The target is a periplasmic protein from Campylobacter: MRKILIFCALGALALGAQNACEEYVKQSKIYLNELYETKSKQLKDDPQAFRLFELKFSELQKAQEGQAALIIQSGDEKFCERESAKIKSMLDEMRAEKAQK

The starting binder is a nanobody (VHH): QVQLVESGGGLVQAGGSLRLSCAASGFTFIFFTMAWFRRAPGKEREFVAAIIGYNGSTYYADSVKGRFTISRDHAKNTVSLQMNSLRPEDTAVYYCAARDFLVVDPSRASSYKYWGQGTRVTVSA

Here is the predicted structure of the unmutated complex.
Amino acid sequence: MRKILIFCALGALALGAQNACEEYVKQSKIYLNELYETKSKQLKDDPQAFRLFELKFSELQKAQEGQAALIIQSGDEKFCERESAKIKSMLDEMRAEKAQK
Amino acid sequence: QVQLVESGGGLVQAGGSLRLSCAASGFTFIFFTMAWFRRAPGKEREFVAAIIGYNGSTYYADSVKGRFTISRDHAKNTVSLQMNSLRPEDTAVYYCAARDFLVVDPSRASSYKYWGQGTRVTVSA
């Protein structure tokens, strides 16, 4: 008899049913974070190149954020599934290149 | 697996138009710079045009400015080159290429990591 038990079960179902476009946006953010870390290490001894990278990376982050809202609104699940697969492949490639060093 | 596949090449008369298309798979355009290069027989690859994925900024070789337009379709993951007012000297194999977004000189072919196999354009007098 707890009428205030607004359980997260419905919220959990909504989270578990997260659509392909939200997954794409999530993976894009993970890719951007790893890209930043990789470039920071590569450019640590070249401050001019690193400043240029940071400027361009900020522009890229803003562009990704703007597109994220549009892509989620579109609900084009087949497009988002293809793009998620591409991002995961790009992540795997970057991680493999780091492991070789 | 990253692949770039060009299409739309062919034979066209001088003064005519042709639209090349590049289908990309294995990466998302927003994170890359895409370009077109061309190679006439016996010559080195020549820069034609580039487009920055995240902001759509474009760059053109002087020889094609005002005649060629590079564009992208983010939803279709394609890059196109509209070629107008074609001249016999535009005859070449046209290549689609890609590299990361951090590009200082978009005209340097050696900096591009991914390449298509090319599509032939022949412009007859």

Residues are numbered sequentially along each chain, without an antibody numbering scheme. Every structure and binding outcome here comes from computation rather than measurement.

The site lies on the target's helices, where hydrophobic residues such as L32, L35, F53, F57, L60, I87 and M90 sit alongside charged ones, including K39, K56, E59, E83, E93 and E97. The nanobody reaches it with all three binding loops: CDR1 (around positions 27 to 32), CDR2 (around 54) and CDR3 (around 100 to 114). Each step makes one or two replacements in the parent, meaning the best binder so far, and is judged against it.

## Step 1: I30V and F101Y

What happens to affinity when I30V and F101Y are introduced into the binder? Predicted affinity falls sharply, so the starting design remains the parent.

In the parent, I30 of CDR1 touches target A63, Q64 and Q67, while F101 of CDR3 lies among target L35, F53, K56, F57 and L60. Valine shortens one side chain, and tyrosine adds a hydroxyl in largely oily surroundings. Either could hurt, but the variant cannot be placed reliably on the target.

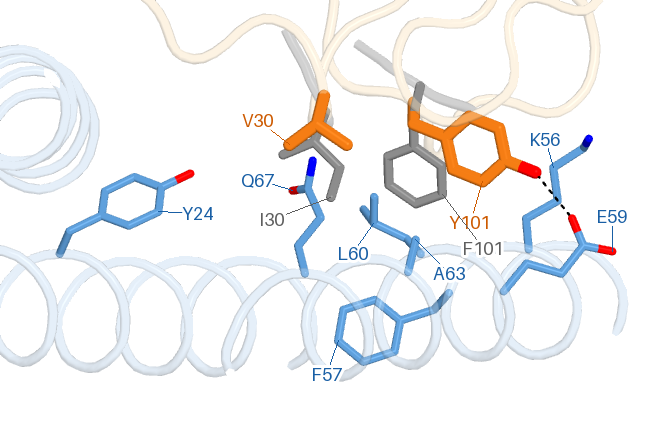
I30V and F101Y near target F57, L60, A63 and Q67, with old side chains gray, new ones orange and target residues blue. Each close-up shows one of several predicted models, with close polar atoms joined by dashes; the text goes by what most predictions agree on, which may be fewer bonds.

## Step 2: F31H and Y114S

Should I prioritize F31H with Y114S when choosing binders to make? No, deprioritize the pair; predicted binding drops steeply.

The parent's F31 nestles against target Y31, L32, L60, I87 and M90, and its Y114 hydrogen-bonds to target E93. Histidine is probably too polar for that pocket, and serine too short for that bond. With no dependable model of the complex, their effects remain unresolved.

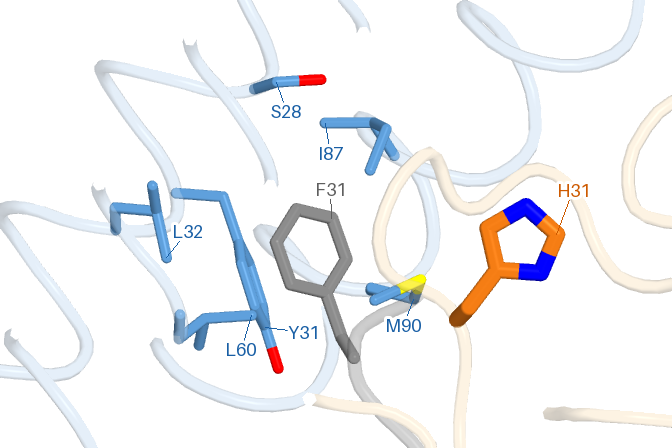
F31H, overlaid on the parent's pose, among target Y31, L32, L60, I87 and M90.

## Step 3: I30W and F31M

In which direction do I30W and F31M push binding? Downward, in the prediction, and the parent stays.

Tryptophan adds bulk at the position facing target Q64 and Q67, while methionine substitutes a flexible chain for the ring in the hydrophobic pocket. The variant's placement is uncertain, so its contacts cannot explain the decline.

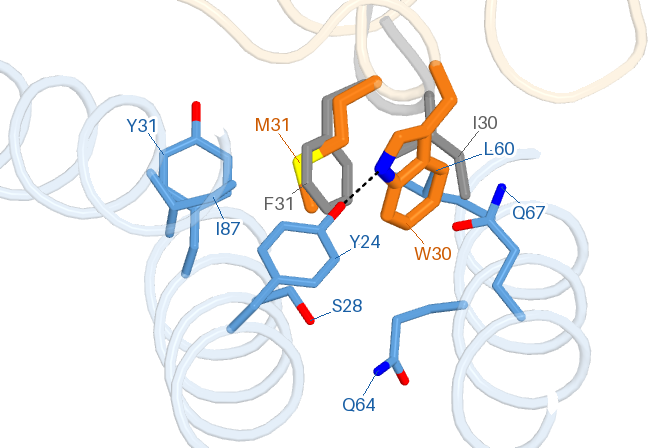
I30W and F31M beside target Y31, L60, Q64, Q67 and I87.

## Step 4: T28I

What happens to affinity when T28I enters CDR1? Predicted affinity rises greatly, and this variant becomes the parent.

Threonine hydrogen-bonds to target E83. Isoleucine gives up that bond and settles against target Y24, K86, I87 and M90. Covering this mostly nonpolar patch is probably worth more than a hydrogen bond that water can also supply. Elsewhere, binder Y114 fits closer to target E93, and binder I30 loses touch with target A63.

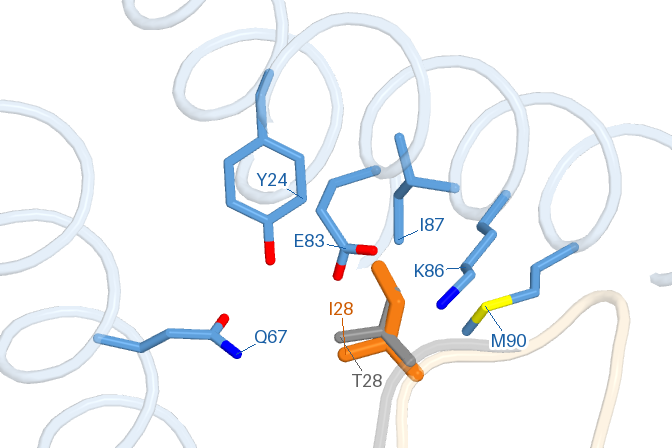
T28I with target Y24, E83, K86, I87 and M90.

## Step 5: I28V and I30F

Should I prioritize I28V with I30F? Yes; computed binding rises, and both replacements carry forward.

V28 keeps the same target neighbors as isoleucine. F30 retains target Q64 and Q67 and also reaches L60 and A63, while binder F31 picks up target S28 and binder Y114 keeps only its hydrogen bond to target E93. The wider reach of the new ring is a plausible cause, although neither replacement is tested alone.

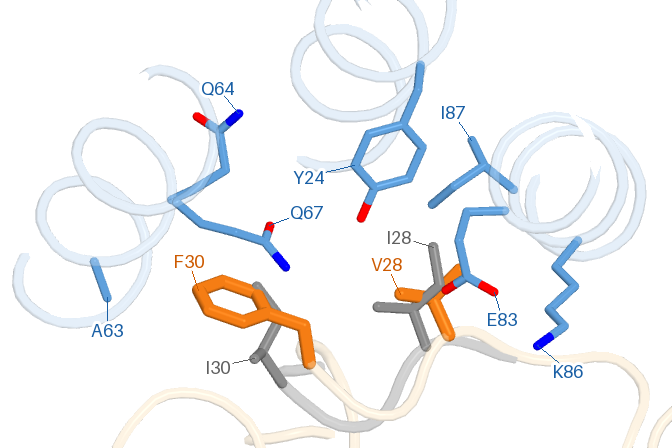
I28V and I30F with target Y24, A63, Q64, Q67 and I87.

## Step 6: Y54F

In which direction does Y54F push binding? Downward, as modelled, so the parent keeps its CDR2 tyrosine.

Both rings rest against target E59, L60 and A63, but only tyrosine has a hydroxyl to donate a hydrogen bond to E59. Losing that bond is the likeliest explanation.

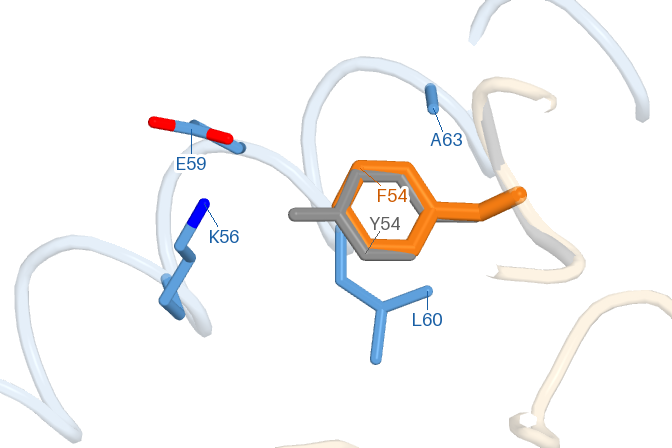
Y54F beside target K56, E59, L60 and A63.

## Step 7: F31M

What happens to affinity when F31M is introduced alone? It is predicted to fall a long way, and F31 stays.

Methionine still meets target L32, I87 and M90 but misses S28, Y31, L60 and Q64. Binder F27 also slips off target M90. In this parent, being hydrophobic seems insufficient: a slender chain fills the pocket less completely than a broad ring.

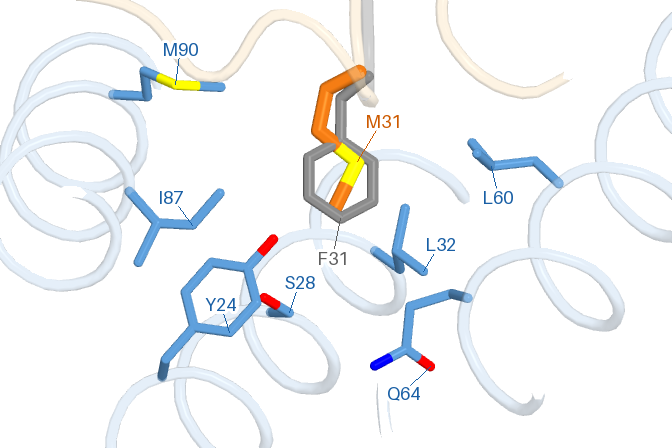
F31M among target S28, L32, L60, Q64, I87 and M90.

## Step 8: D100T and Y114S

Should I put D100T with Y114S high on my list? No; expected binding is much weaker, and the parent stands.

In the parent's CDR3, D100 forms a salt bridge with target K39, and Y114 a hydrogen bond with target E93. Threonine lacks the charge and serine the reach, so both links are probably lost, though no trustworthy bound structure emerges to confirm it.

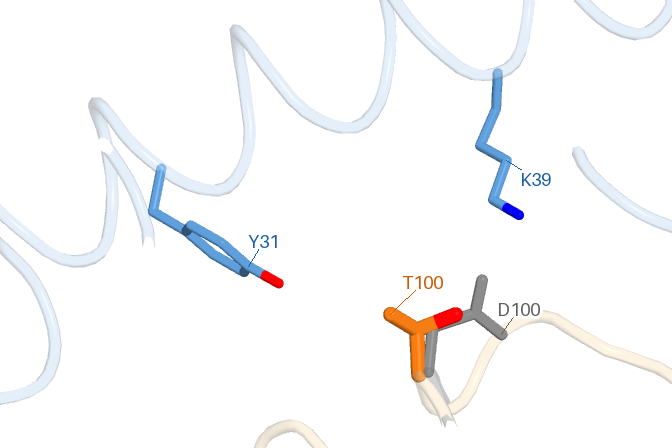
D100T, overlaid on the parent's pose, near target Y31 and K39.

## Step 9: Y54H and Y114R

Which way do Y54H and Y114R push binding? Downward, by the calculation, and neither is kept.

H54 still touches target L60 and A63 but loses E59, hydrogen bond included. R114 turns the hydrogen bond with target E93 into a salt bridge. The decline fits the earlier cost of removing the Y54 hydroxyl, but arginine's own effect is unknown. A new charge pair does not guarantee a net gain.

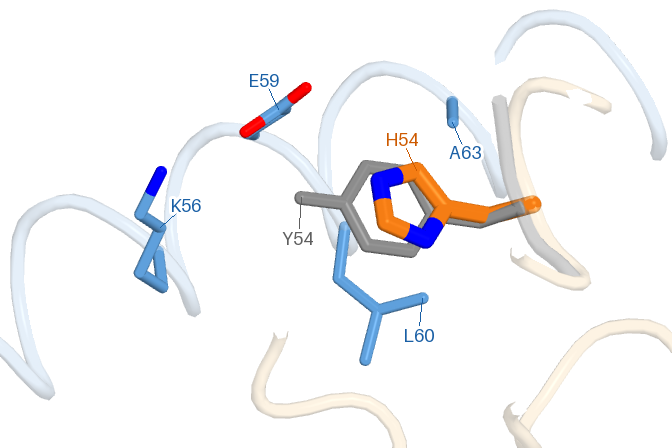
Y54H beside target K56, E59, L60 and A63.

## Step 10: F27D and Y54H

What happens to affinity with F27D and Y54H together? Modelled affinity drops heavily, leaving the parent unchanged.

Binder F27 leans on target M90, a poor partner for a charged aspartate, and histidine may again forfeit the bond to target E59. The fall is larger than in step 9, which casts suspicion on F27D, but position 114 also differs and this complex is too uncertain to inspect.

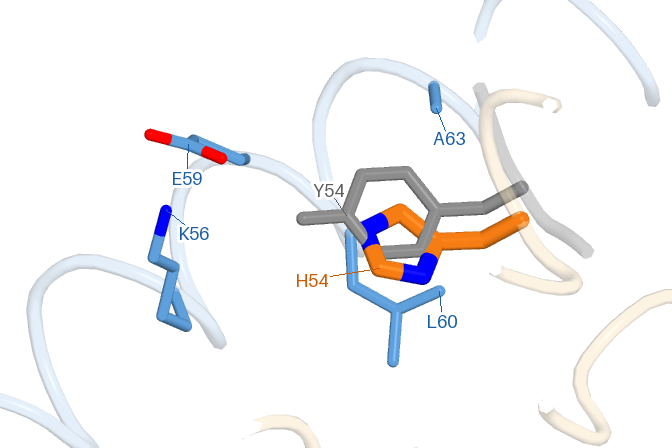
Y54H, overlaid on the parent's pose, with target E59, L60 and A63.

## Step 11: F31I and Y114A

Should I prioritize F31I with Y114A? No, set it aside; predicted binding falls far below the parent's.

Short, branched isoleucine probably cannot span the pocket between target Y31, L60 and I87 as phenylalanine does, and alanine's side chain cannot hydrogen-bond to target E93. This is chemical reasoning only, since the model finds no convincing way to seat the variant.

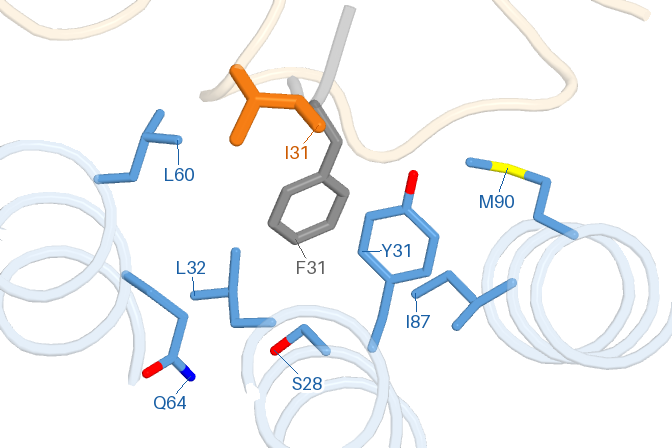
F31I among target Y31, L32, L60, I87 and M90.

## Step 12: D100Y

In which direction does D100Y push binding? Strongly downward, in the prediction, so D100 is retained.

Tyrosine makes contact with target Y31, but the salt bridge to target K39 disappears. Because this replacement comes alone, it suggests that a small acidic residue is worth much more here than added aromatic surface.

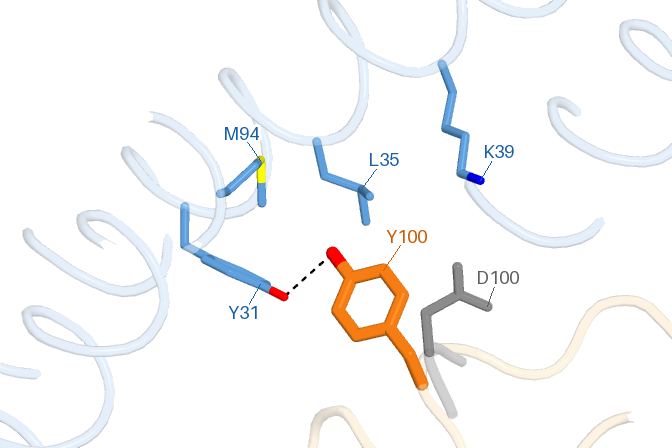
D100Y near target Y31, L35, K39 and M94.

## Step 13: F101A and P106E

What happens to affinity when F101A and P106E are introduced into CDR3? Computed affinity rises, making this the new parent.

Alanine surrenders the ring's contacts with target L35, F53, F57 and L60 and only grazes K56. Its binder neighbors take up some of that surface: D100 and L102 now meet target L35, and L102 also reaches target F57. Meanwhile E106 forms a salt bridge with target K56, where proline had no lasting contact, and binder F31 loses target M90.

The gain could come from the charge pair, the rearranged loop or both. Even a well-surrounded ring can prove replaceable.

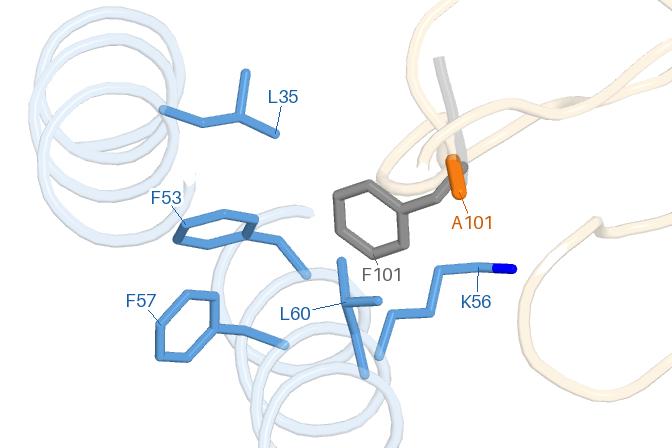
F101A with target L35, F53, K56, F57 and L60.

## Step 14: F31E

Is F31E a replacement to prioritize? No; binding is expected to weaken drastically, and the parent keeps F31.

The ring sits among target S28, Y31, L32, L60, Q64 and I87, none of them positively charged. Burying glutamate there would probably strip water from its charge with little in return. No reliable bound arrangement is found.

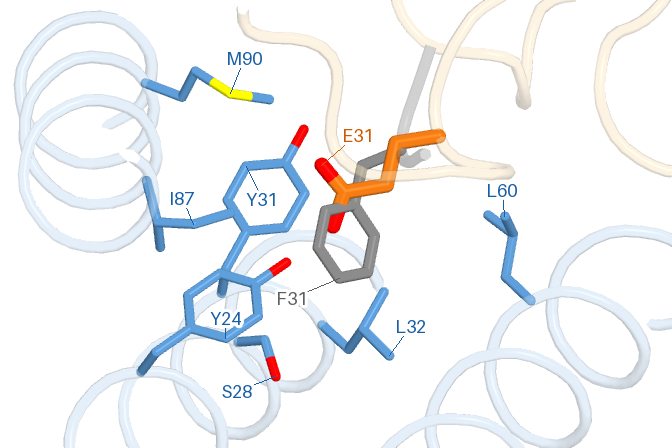
F31E among target S28, Y31, L32, L60 and I87.

## Step 15: Y59W and V103Q

In which direction do Y59W and V103Q push binding? Nowhere much; predicted binding stays put, and so does the parent.

Binder position 59, in CDR2, makes no consistent target contact with either ring. In CDR3, V103 only brushes target K56, whereas Q103 and A101 both form backbone hydrogen bonds with it. However, binder F31 loses target L32 and Q64, and binder R99 trades a like-charge neighbor, target K39, for another, K56. These shifts may simply cancel.

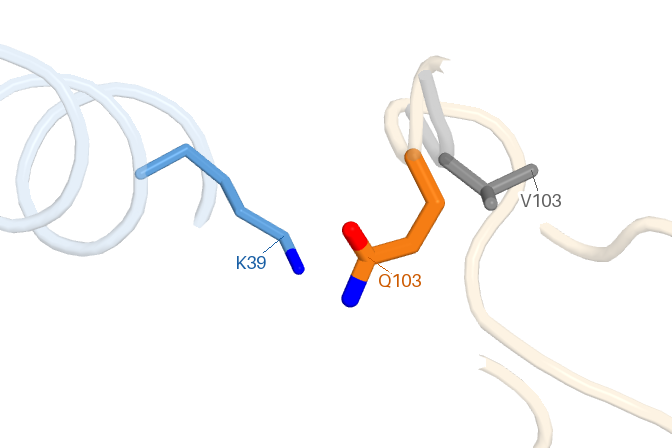
V103Q shown with target K39.

## Step 16: L102D

What happens to affinity when L102D is introduced? Predicted affinity plunges, and leucine stays.

This CDR3 leucine lies against target L35, K39, F53, K56, F57 and L60. Aspartate keeps only F53 and a salt bridge to K39, while binder D100 loses both its own bridge to that lysine and its contact with target L35. The variant apparently sacrifices a hydrophobic anchor merely to relocate a charge pair.

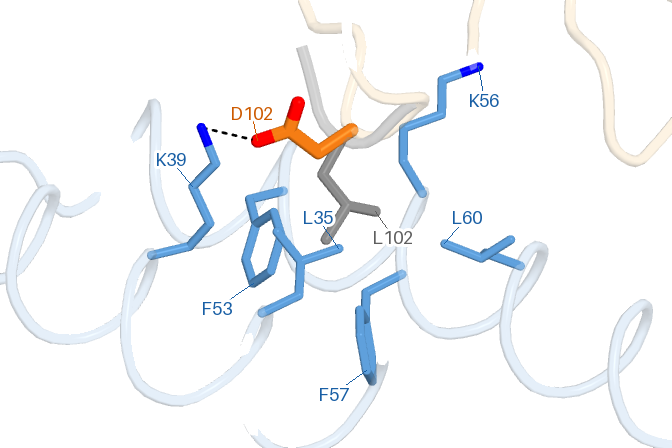
L102D with target L35, K39, F53, F57 and L60.

## Step 17: D100W

Should I prioritize D100W? No, pass over it; modelled binding is far weaker than the parent's.

Tryptophan makes only glancing contact with target Y31 and gives up aspartate's hold on target L35 and K39. The salt bridge from binder E106 to target K56 breaks too, suggesting that the bulk disturbs the wider loop. As with tyrosine, a ring seems a poor substitute for this charge.

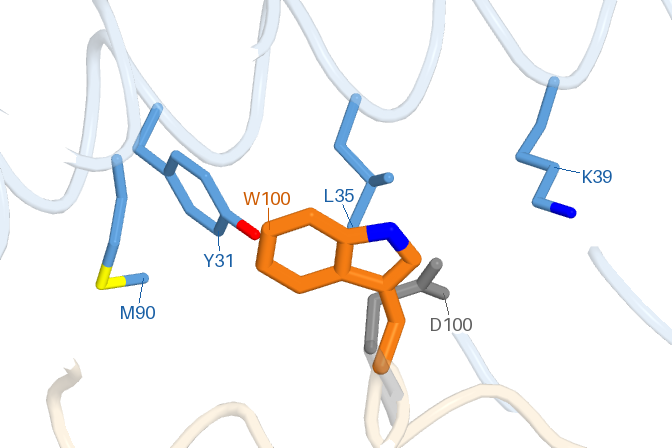
D100W near target Y31, L35, K39 and M90.

## Step 18: F30W and F31M

Which way do F30W and F31M push binding? Neither way; computed binding is about the same, and the parent is kept.

W30 preserves the contacts with target L60, A63, Q64 and Q67 and adds a hydrogen bond to target Y24. M31 holds target S28, Y31 and I87 but loses L32, L60 and Q64, and binder Y54 leaves target A63. Since F31M alone is costly in step 7, tryptophan may be compensating, though the parent has also changed.

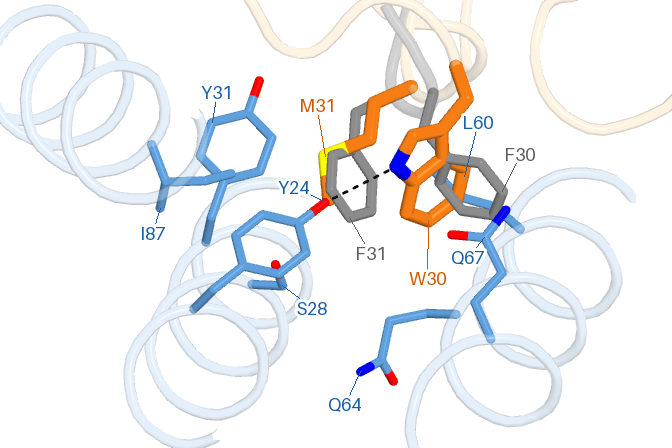
F30W and F31M with target Y24, Y31, L60, Q64 and I87.

## What this target wants

The best design comes from step 13. It carries T28V, I30F, F101A and P106E relative to the start, has a confidently modelled interface, and is predicted to bind far better.

Its sequence is: QVQLVESGGGLVQAGGSLRLSCAASGFVFFFFTMAWFRRAPGKEREFVAAIIGYNGSTYYADSVKGRFTISRDHAKNTVSLQMNSLRPEDTAVYYCAARDALVVDESRASSYKYWGQGTRVTVSA

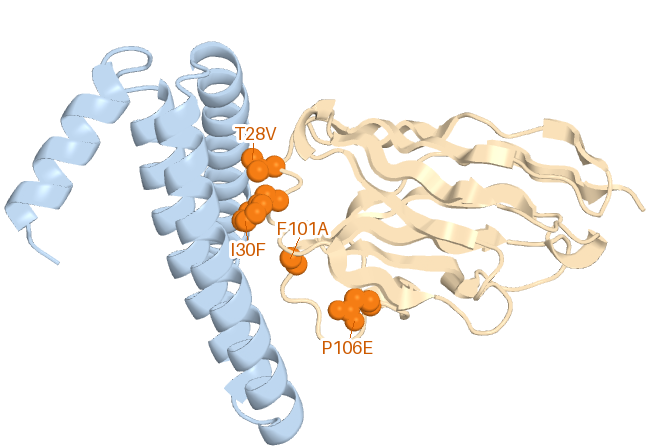
The whole final complex, with the target pale blue, the binder pale orange and side chains that differ from the start as orange spheres.

In CDR1, the predictions favor a hydrophobic face: valine or isoleucine at 28 against target Y24, I87 and M90, an aromatic ring at 30 across target L60, A63, Q64 and Q67, and phenylalanine at 31 beside target Y31 and L32. Binder F27 and F32 cover target M90, though neither is tested alone. In CDR2, they favor tyrosine at 54, with its hydroxyl reaching target E59.

In CDR3, they favor leucine at 102 against target L35, F53 and F57, flanked by complementary charges: aspartate at 100 for target K39 and, together with alanine at 101, glutamate at 106 for target K56. Binder K113 pairs with target E93 and E97, and binder Y114 hydrogen-bonds to E93, although their individual worth is not isolated.

The predictions argue against polar or charged residues at binder position 31, aspartate at 102, bulky rings at 100 and removal of the hydroxyl at 54. Methionine at 31 is risky, breaking even only alongside W30 in the final parent. Overall, they favor covering the hydrophobic surface of the helices and adding charge pairs only where that cover is preserved.